Scientist: How can a nanobody grip a site that mixes oily side chains, charged groups and a strand's polar backbone? That is the problem posed by this antibiotic biosynthesis monooxygenase from Propionibacteriales.

The target sequence is: MEGHGIVLFVSFTARPGRAQDLQEELLALSEASLREPGCHAYLVHADLEDESRVWLYEHWASEEALHEHDQTAHVAAFVAKLPKLTEAGFDRWETALVRPD

The starting nanobody is: QVQLQESGGGLVQAGGSLRLSCAASGRTSSLGAVGWFRQAPGKEREFVATILQIADGTYYTDSVKGRFTISRDNAKNTVYLQMNSLKPDDTAVYYCAAAPRYSSSLTTPEKVAYWGQGTQVTVSS

Backbone model:
């Protein structure tokens, strides 16, 4: 295990009544994304306190892998649906694992 | 390290159109989204529209949907706001705003990393 790569934490806020639809679209996106060679993880999480909030955890092998992911047809298809599913875009944080010594 | 410069504001009669431009310079590859806020006298800045770096996703506040269109010309590093069917309630200072890399949440002023100086739009009845 190299310990390299980029982890993304992403937060979406679904429009009223659209949280399940957003989760389903994110799960479809996850299925497609996990077939990409550089994808180590692509996990959809429901917030336990805010029904409208959906979290996405992504782990990519490199910046290049993430860039290639952003250029895929399945990402473009998902982004085209976002305005009907969310009131705004999303927040995401690019991080790297801090390892114990 | 990003500068935003708005243009295209002015005085227009109700029902008319204006096109605002936001030219970005500096480290523009570090932007996740660019968009527009507006502030009427005595009110807080409110979100108007945004365009995402990823796949040119667009969002609009409900009061402008169908009347305003946001678009981007990557060759010029410029984002446009086409404003049609303008109403007196659209009178405000319009600010270009940008989110940092990998962020596309431009719906509240607190999330904005870079602001332009603003351009006045006045819609007369």
């Amino acid at each position: 295990m190299e310990g390299h790569g980029i982890v993304l934490f992403v937060s979406f806020t679904a429009r009223p009544g659209r949280a399940q639809d957003l989760q389903e679209e994110l799960l479809a996106l996850s299925e497609a994304s996990l077939r990409e060679p550089g994808c180590h993880a692509y996990l959809v999480h429901a917030d336990l306190e805010d029904e409208s909030r959906v979290w996405l955890y992504e782990h990519w092998a490199s910046e290049e892998a993430l860039h290639e992911h952003d250029q895929t047809a399945h990402v473009a298809a998902f982004v085209a649906k976002l305005p009907k599913l969310t009131e705004a875009g999303f927040d995401r944080w690019e991080t790297a694992l801090v390892r114990p010594d | 390290q990003v500068q935003l410069q708005e243009s295209g504001g002015g005085l227009v009669q109700a029902g008319g159109s204006l096109r605002l431009s936001c030219a970005a310079s500096g480290r523009t590859s570090s932007l996740g989204a660019v968009g527009w806020f507006r502030q009427a006298p005595g009110k807080e800045r409110e979100f108007v529209a945004t365009i995402l770096q990823i796949a040119d996703g667009t969002y609009y506040t409900d009061s402008v949907k169908g009347r305003f269109t946001i678009s981007r010309d990557n060759a010029k590093n410029t984002v446009y706001l086409q404003m049609n069917s303008l109403k007196p309630d659209d009178t405000a200072v319009y600010y270009c705003a940008a989110a940092p890399r990998y962020s596309s949440s431009l719906t509240t002023p607190e999330k904005v990393a870079y602001w332009g100086q603003g351009t006045q739009v006045t819609v007369s009845s």

Colleague: Everything we say about structures and binding comes from computation, not measurement. Numbering is sequential along each chain, rather than by an antibody scheme. Initially, the binder's CDR2 loop meets the target's helices and the loop after them, while CDR3 lies along the strand starting at the target's Phe90.

Scientist: The first round combines A55R and Y102K. In CDR2, Ala55 rests on the target's Ala76 and Val79; in CDR3, Tyr102 grazes its Arg92 and Glu94. What happens?

Colleague: The pair is predicted to be strongly deleterious, with no reliable binding pose. Arginine may crowd the helix, but either replacement could be responsible.

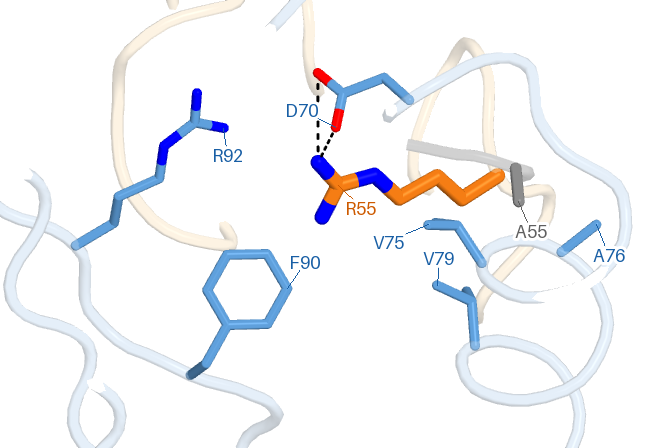
A55R near the target's Ala76 and Val79, with the old side chain gray, the new one orange and target residues blue. Each close-up shows one of several predicted models, with close polar atoms joined by dashes; a bond that most other predictions lack is treated as absent in the text.

Scientist: Back on the starting design, what about K111Y? CDR3's Lys111 forms a salt bridge with the target's Asp91.

Colleague: It ranks lower. Tyrosine only brushes the target's Trp93, and the binder's Ser104 loses a backbone hydrogen bond to the target's Phe90. Removing the charge pair probably loosens CDR3.

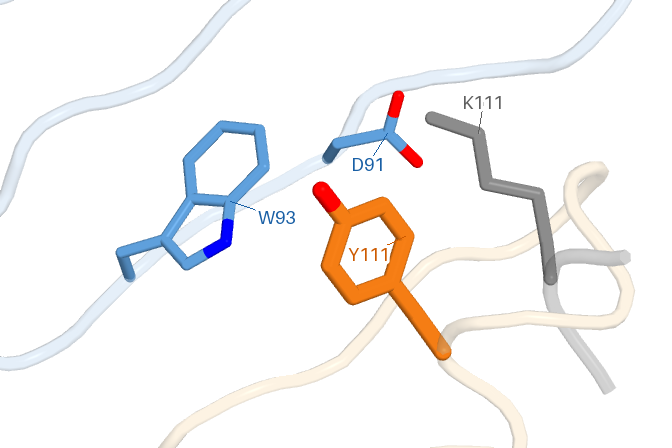
K111Y with the target's Asp91 and Trp93.

Scientist: And G57N with S103A? CDR2's Gly57 skims the target's Val79, and CDR3's Ser103 its Phe90, Asp91 and Arg92.

Colleague: That is a much poorer predicted binder, without a trustworthy pose. Added bulk at 57 or the missing hydroxyl at 103 might explain it.

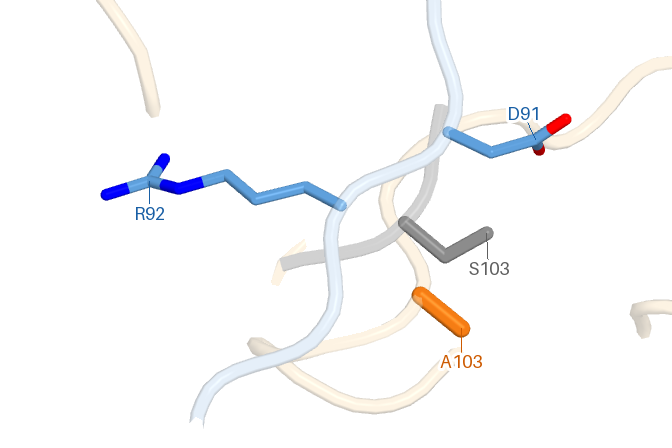
S103A with the target's Asp91 and Arg92.

Scientist: Suppose Y59F accompanies Y102F. Tyr102 has only light contacts, while CDR2's Tyr59 covers the target's Leu82, Pro83 and Glu87 through Gly89, hydrogen bonding to Thr86 and the Ala88 backbone.

Colleague: The pair is predicted to be neutral, so the starting design stays. Phe59 keeps some packing but neither hydrogen bond, while Phe102 gains a backbone bond with the target's Arg92. These effects may cancel.

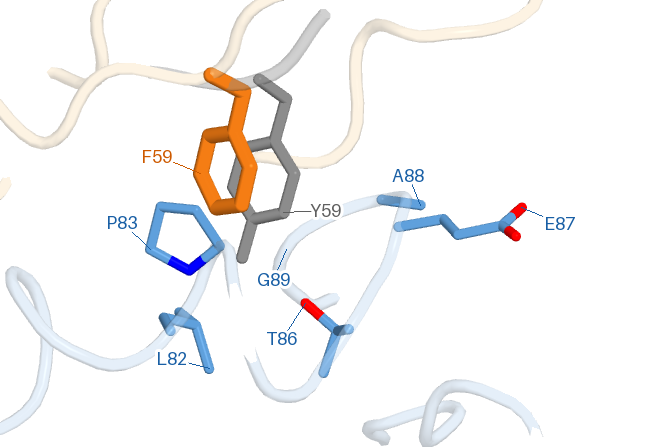
Y59F with the target's Leu82, Pro83 and Thr86 through Gly89.

Scientist: CDR3's Thr107 sits against the target's Ala88. How does T107K fare?

Colleague: The modelled interface deteriorates. Lysine keeps that contact and adds a salt bridge with the target's Glu87, but the binder's Tyr59 and Ser104 each lose a hydrogen bond to the target's backbone. Those losses apparently outweigh the gain.

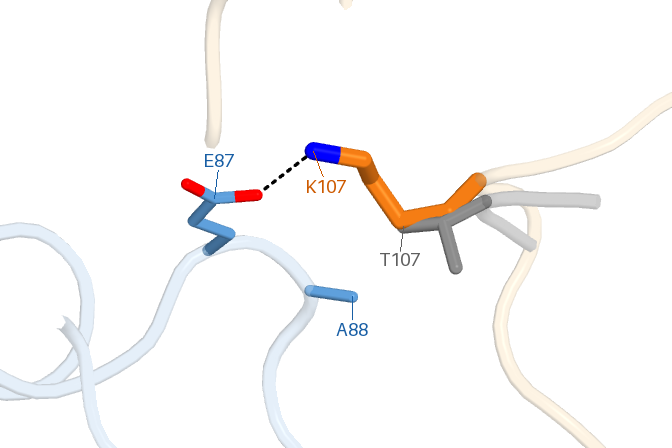
T107K with the target's Glu87 and Ala88.

Scientist: What of S105Y? This CDR3 serine lightly contacts the target's Phe90 and Asp91.

Colleague: It is predicted to be deleterious. The ring presses on the target's Ala88, Phe90 and Asp91, but the binder's Tyr59 loses both hydrogen bonds, suggesting that the bulk disturbs the fit.

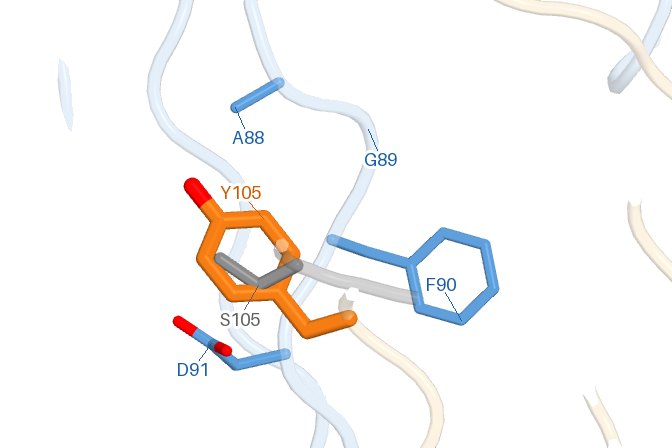
S105Y with the target's Ala88 through Asp91.

Scientist: Next door is S104M. Ser104 lies against the target's Phe90 and hydrogen bonds to its backbone through both main chain and side chain.

Colleague: This ranks higher and becomes the best design so far. Methionine gives up the side-chain bond but retains the main-chain bond and packing. Its flexible, nonpolar side chain probably suits the aromatic ring better.

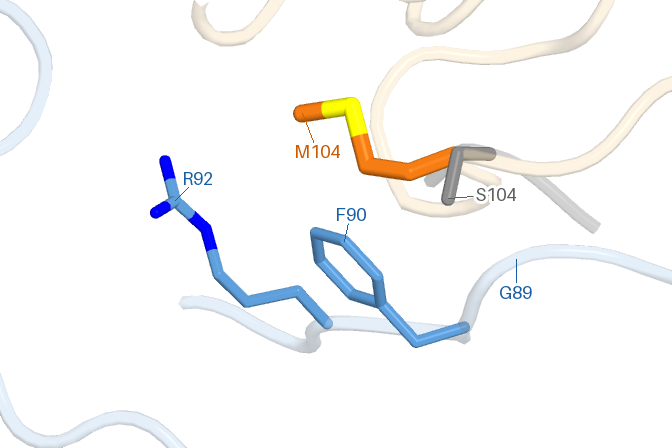
S104M with the target's Gly89, Phe90 and Arg92.

Scientist: The next round adds I54V and Y102W to that. CDR2's Ile54 touches the target's Asp70 and Phe90. Tyr102 now leans on the target's Trp93 and shares a backbone hydrogen bond with Arg92.

Colleague: The modelled interface improves, and both replacements carry forward. Val54 keeps only the Phe90 contact here, while Trp102 preserves tyrosine's contacts and also reaches the target's Asp91. The broader ring may help, but neither replacement can be credited alone.

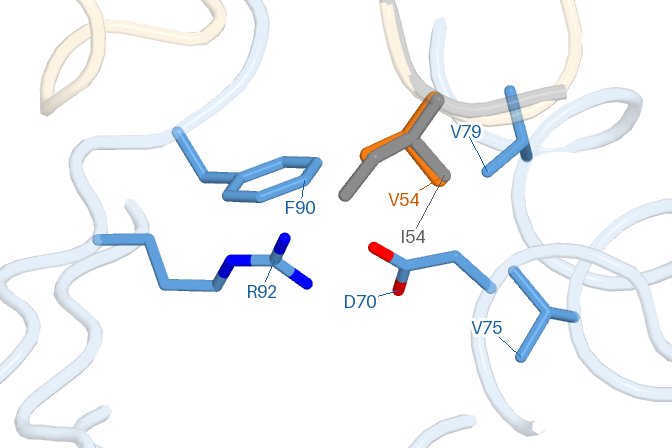
I54V with the target's Asp70, Val79 and Phe90.

Scientist: Thr107 still rests on the target's Ala88. What does T107I do?

Colleague: The design ranks far lower. Isoleucine keeps that contact, but the binder's Tyr59 loses a hydrogen bond it had gained to the target's Leu82 backbone. As with lysine, a larger side chain may unsettle Tyr59.

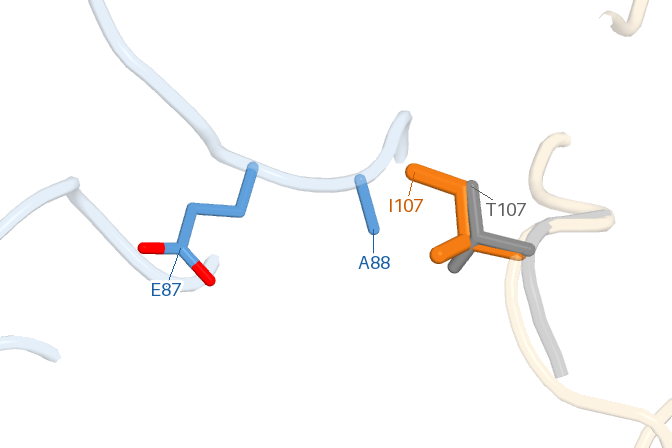
T107I with the target's Glu87 and Ala88.

Scientist: And L52T, where CDR2's leucine just reaches the target's Gly89?

Colleague: It is a much poorer predicted binder. Threonine makes no consistent target contact, and although CDR3 gains some packing, the binder's Tyr59 loses hydrogen bonds to the target's Leu82 and Thr86. Leucine may support the loop's shape.

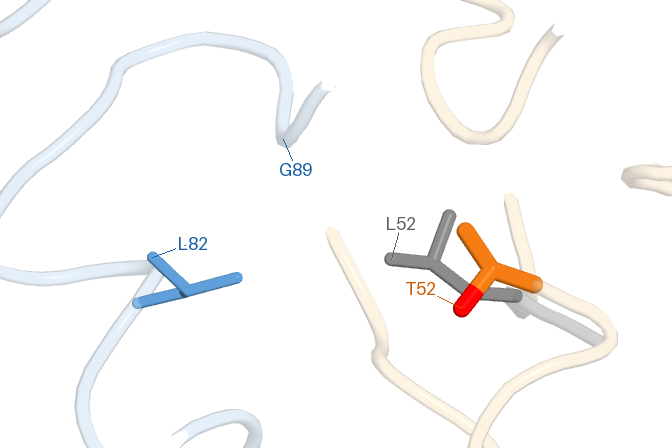
L52T with the target's Leu82 and Gly89.

Scientist: Consider W102F. Trp102 lies on the target's Asp91 and Trp93, with its backbone bonded to Arg92.

Colleague: That replacement is predicted to be deleterious. Phenylalanine keeps everything except the Asp91 contact, so tryptophan's larger surface seems useful.

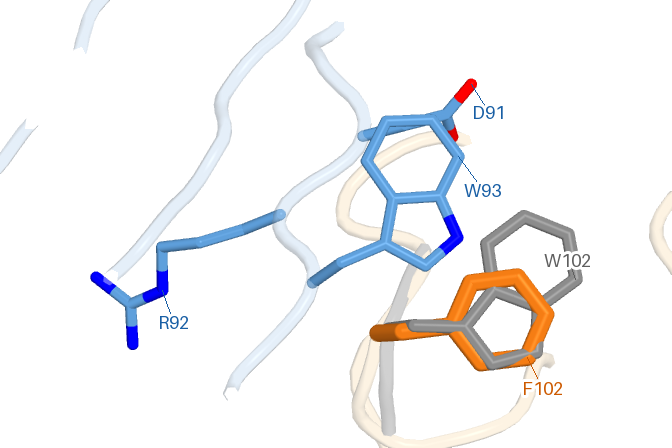
W102F with the target's Asp91, Arg92 and Trp93.

Scientist: CDR3's Arg101 now forms a salt bridge with the target's Glu94. What follows from R101D?

Colleague: The modelled interface deteriorates. Aspartate has no lasting target contact, plausibly because it is short and cannot pair with another acid.

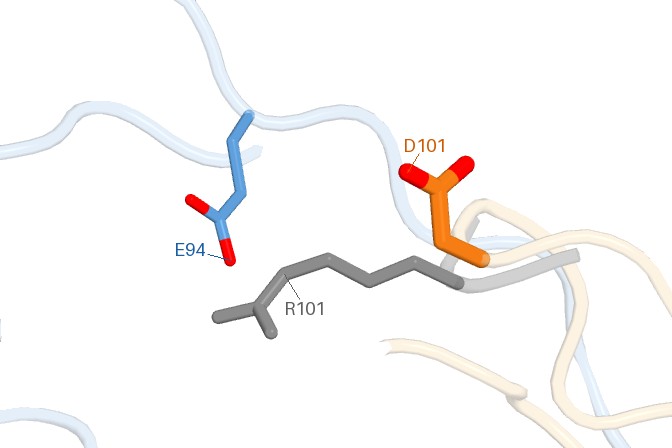
R101D with the target's Glu94.

Scientist: How about S103G? Ser103 currently hydrogen bonds to the target's Asp91.

Colleague: It ranks far lower. Glycine merely skims the strand, and the binder's Trp102 loses its packing on the target's Asp91 and Trp93. Despite a new backbone bond from the binder's Ser105, CDR3 may be too flexible without this serine.

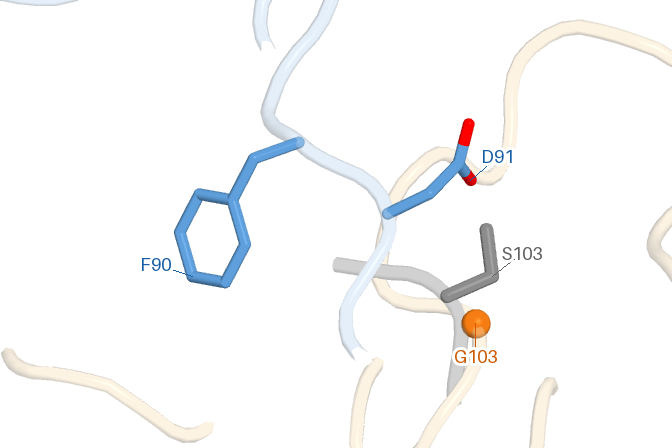
S103G with the target's Phe90 and Asp91.

Scientist: Take G57V, at the glycine that grazes the target's Val79.

Colleague: The modelled interface deteriorates sharply. Valine nestles against the target's Val79 and Pro83, but the binder's Ala55 loses contact with the target's Ala76, and Tyr59 with its Leu82. A side chain here may wedge CDR2 away from the helix.

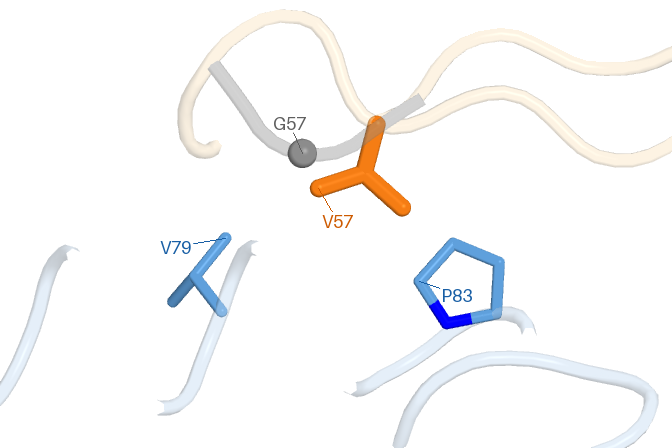
G57V with the target's Val79 and Pro83.

Scientist: Another round pairs T58I with S105N. CDR2's Thr58 brushes the target's Pro83, and Ser105 now rests on its Gly89.

Colleague: Together they are predicted to be strongly deleterious. Both new residues touch the target only lightly, while the binder's Tyr59 loses its bond to the target's Leu82 and Trp102 its contact with Asp91. Crowding at 105 is possible, but the replacements' effects cannot be separated.

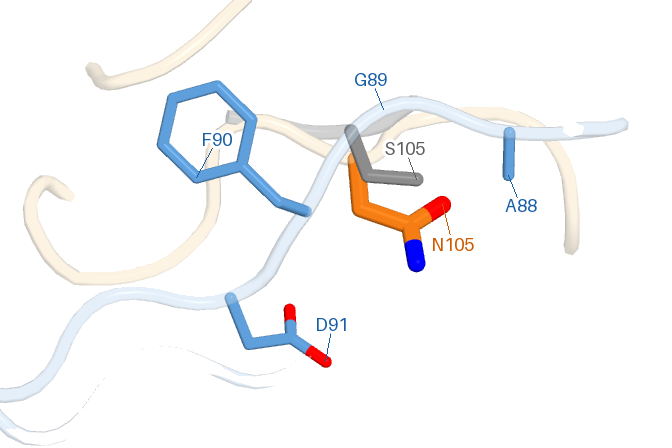
S105N with the target's Ala88 through Asp91.

Scientist: What about R101N, at the arginine paired with the target's Glu94?

Colleague: It is a poorer predicted binder. Asparagine only grazes the target's Arg92. Since neutral and acidic replacements both rank lower, the missing salt bridge is the likely shared cause.

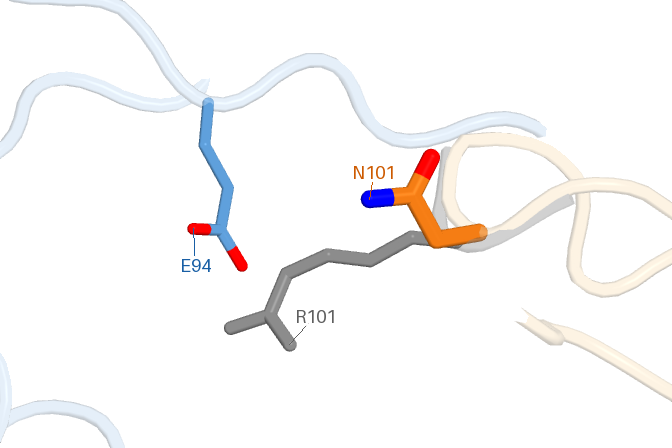
R101N with the target's Glu94.

Scientist: Lys111 still pairs with the target's Asp91. How does K111R compare?

Colleague: It is predicted to be beneficial and becomes the best design so far. The salt bridge remains, the binder's Ser103 loses its bond to Asp91, and Tyr59 switches a hydrogen bond from the target's Ala88 backbone to Gly89. Arginine's broad charged group may engage the carboxylate better, though the contacts don't establish that.

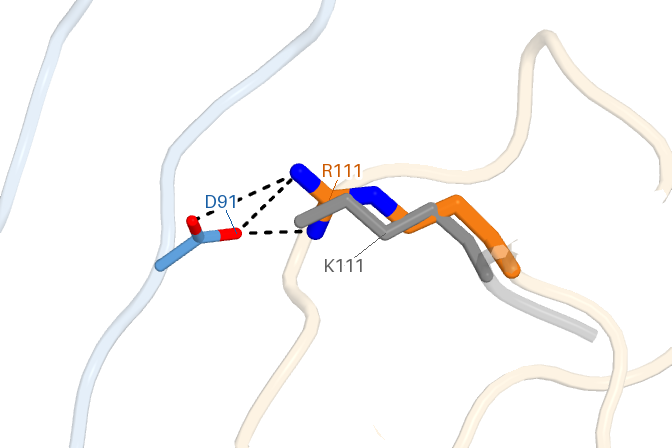
K111R with the target's Asp91.

Scientist: And V54Q? In this design, Val54 contacts the target's Asp70 and Phe90.

Colleague: It ranks far lower, and no dependable pose emerges. A longer, polar side chain probably fits poorly beside that aromatic ring.

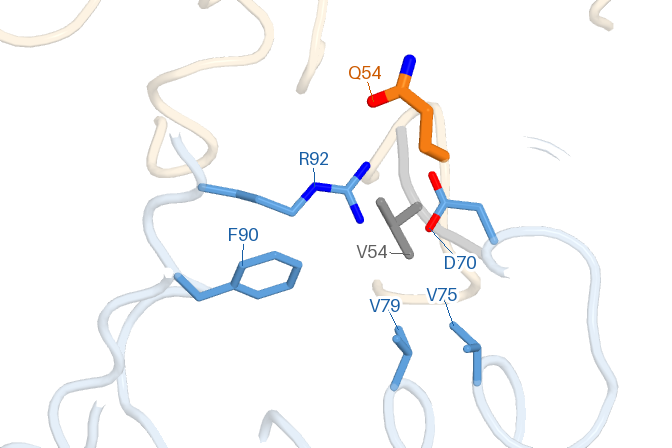
V54Q, laid onto the earlier design's pose, with the target's Asp70 and Phe90.

Scientist: Which design is best overall?

Colleague: The one carrying I54V, Y102W, S104M and K111R. It ranks far higher than the start, with a confidently predicted interface.

Its sequence is: QVQLQESGGGLVQAGGSLRLSCAASGRTSSLGAVGWFRQAPGKEREFVATILQVADGTYYTDSVKGRFTISRDNAKNTVYLQMNSLKPDDTAVYYCAAAPRWSMSLTTPERVAYWGQGTQVTVSS

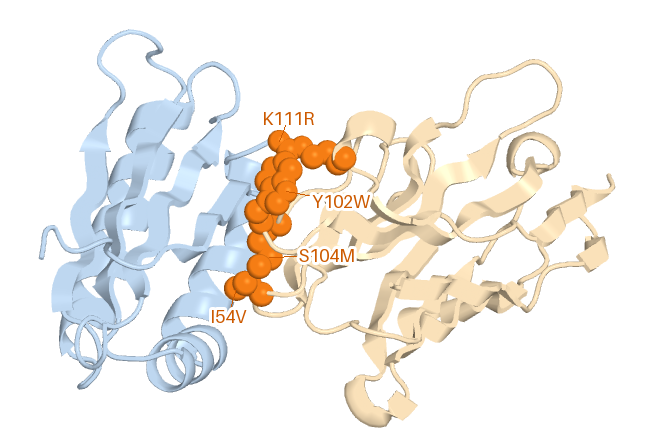
The final complex, with the target pale blue, the binder pale orange and side chains differing from the start as orange spheres.

Scientist: So what does this target want from a binder?

Colleague: The predictions favor nonpolar side chains at binder positions 54 and 104 around the target's Phe90, and a broad aromatic at 102 that packs on its Asp91 and Trp93 while the backbone bonds to Arg92. They favor arginines at 101 and 111, facing the target's Glu94 and Asp91. The binder's Tyr59 spans the target's helix end and adjoining loop, and its hydrogen bonds often break in lower-ranking variants, although phenylalanine is tolerated alongside Y102F.

They also favor keeping the binder's Leu52 and Ser103, and leaving Ala55, Gly57, Ser105 and Thr107 small. Avoid removing the positive charges, putting a long polar side chain at 54, or adding bulk that gains one contact while displacing others.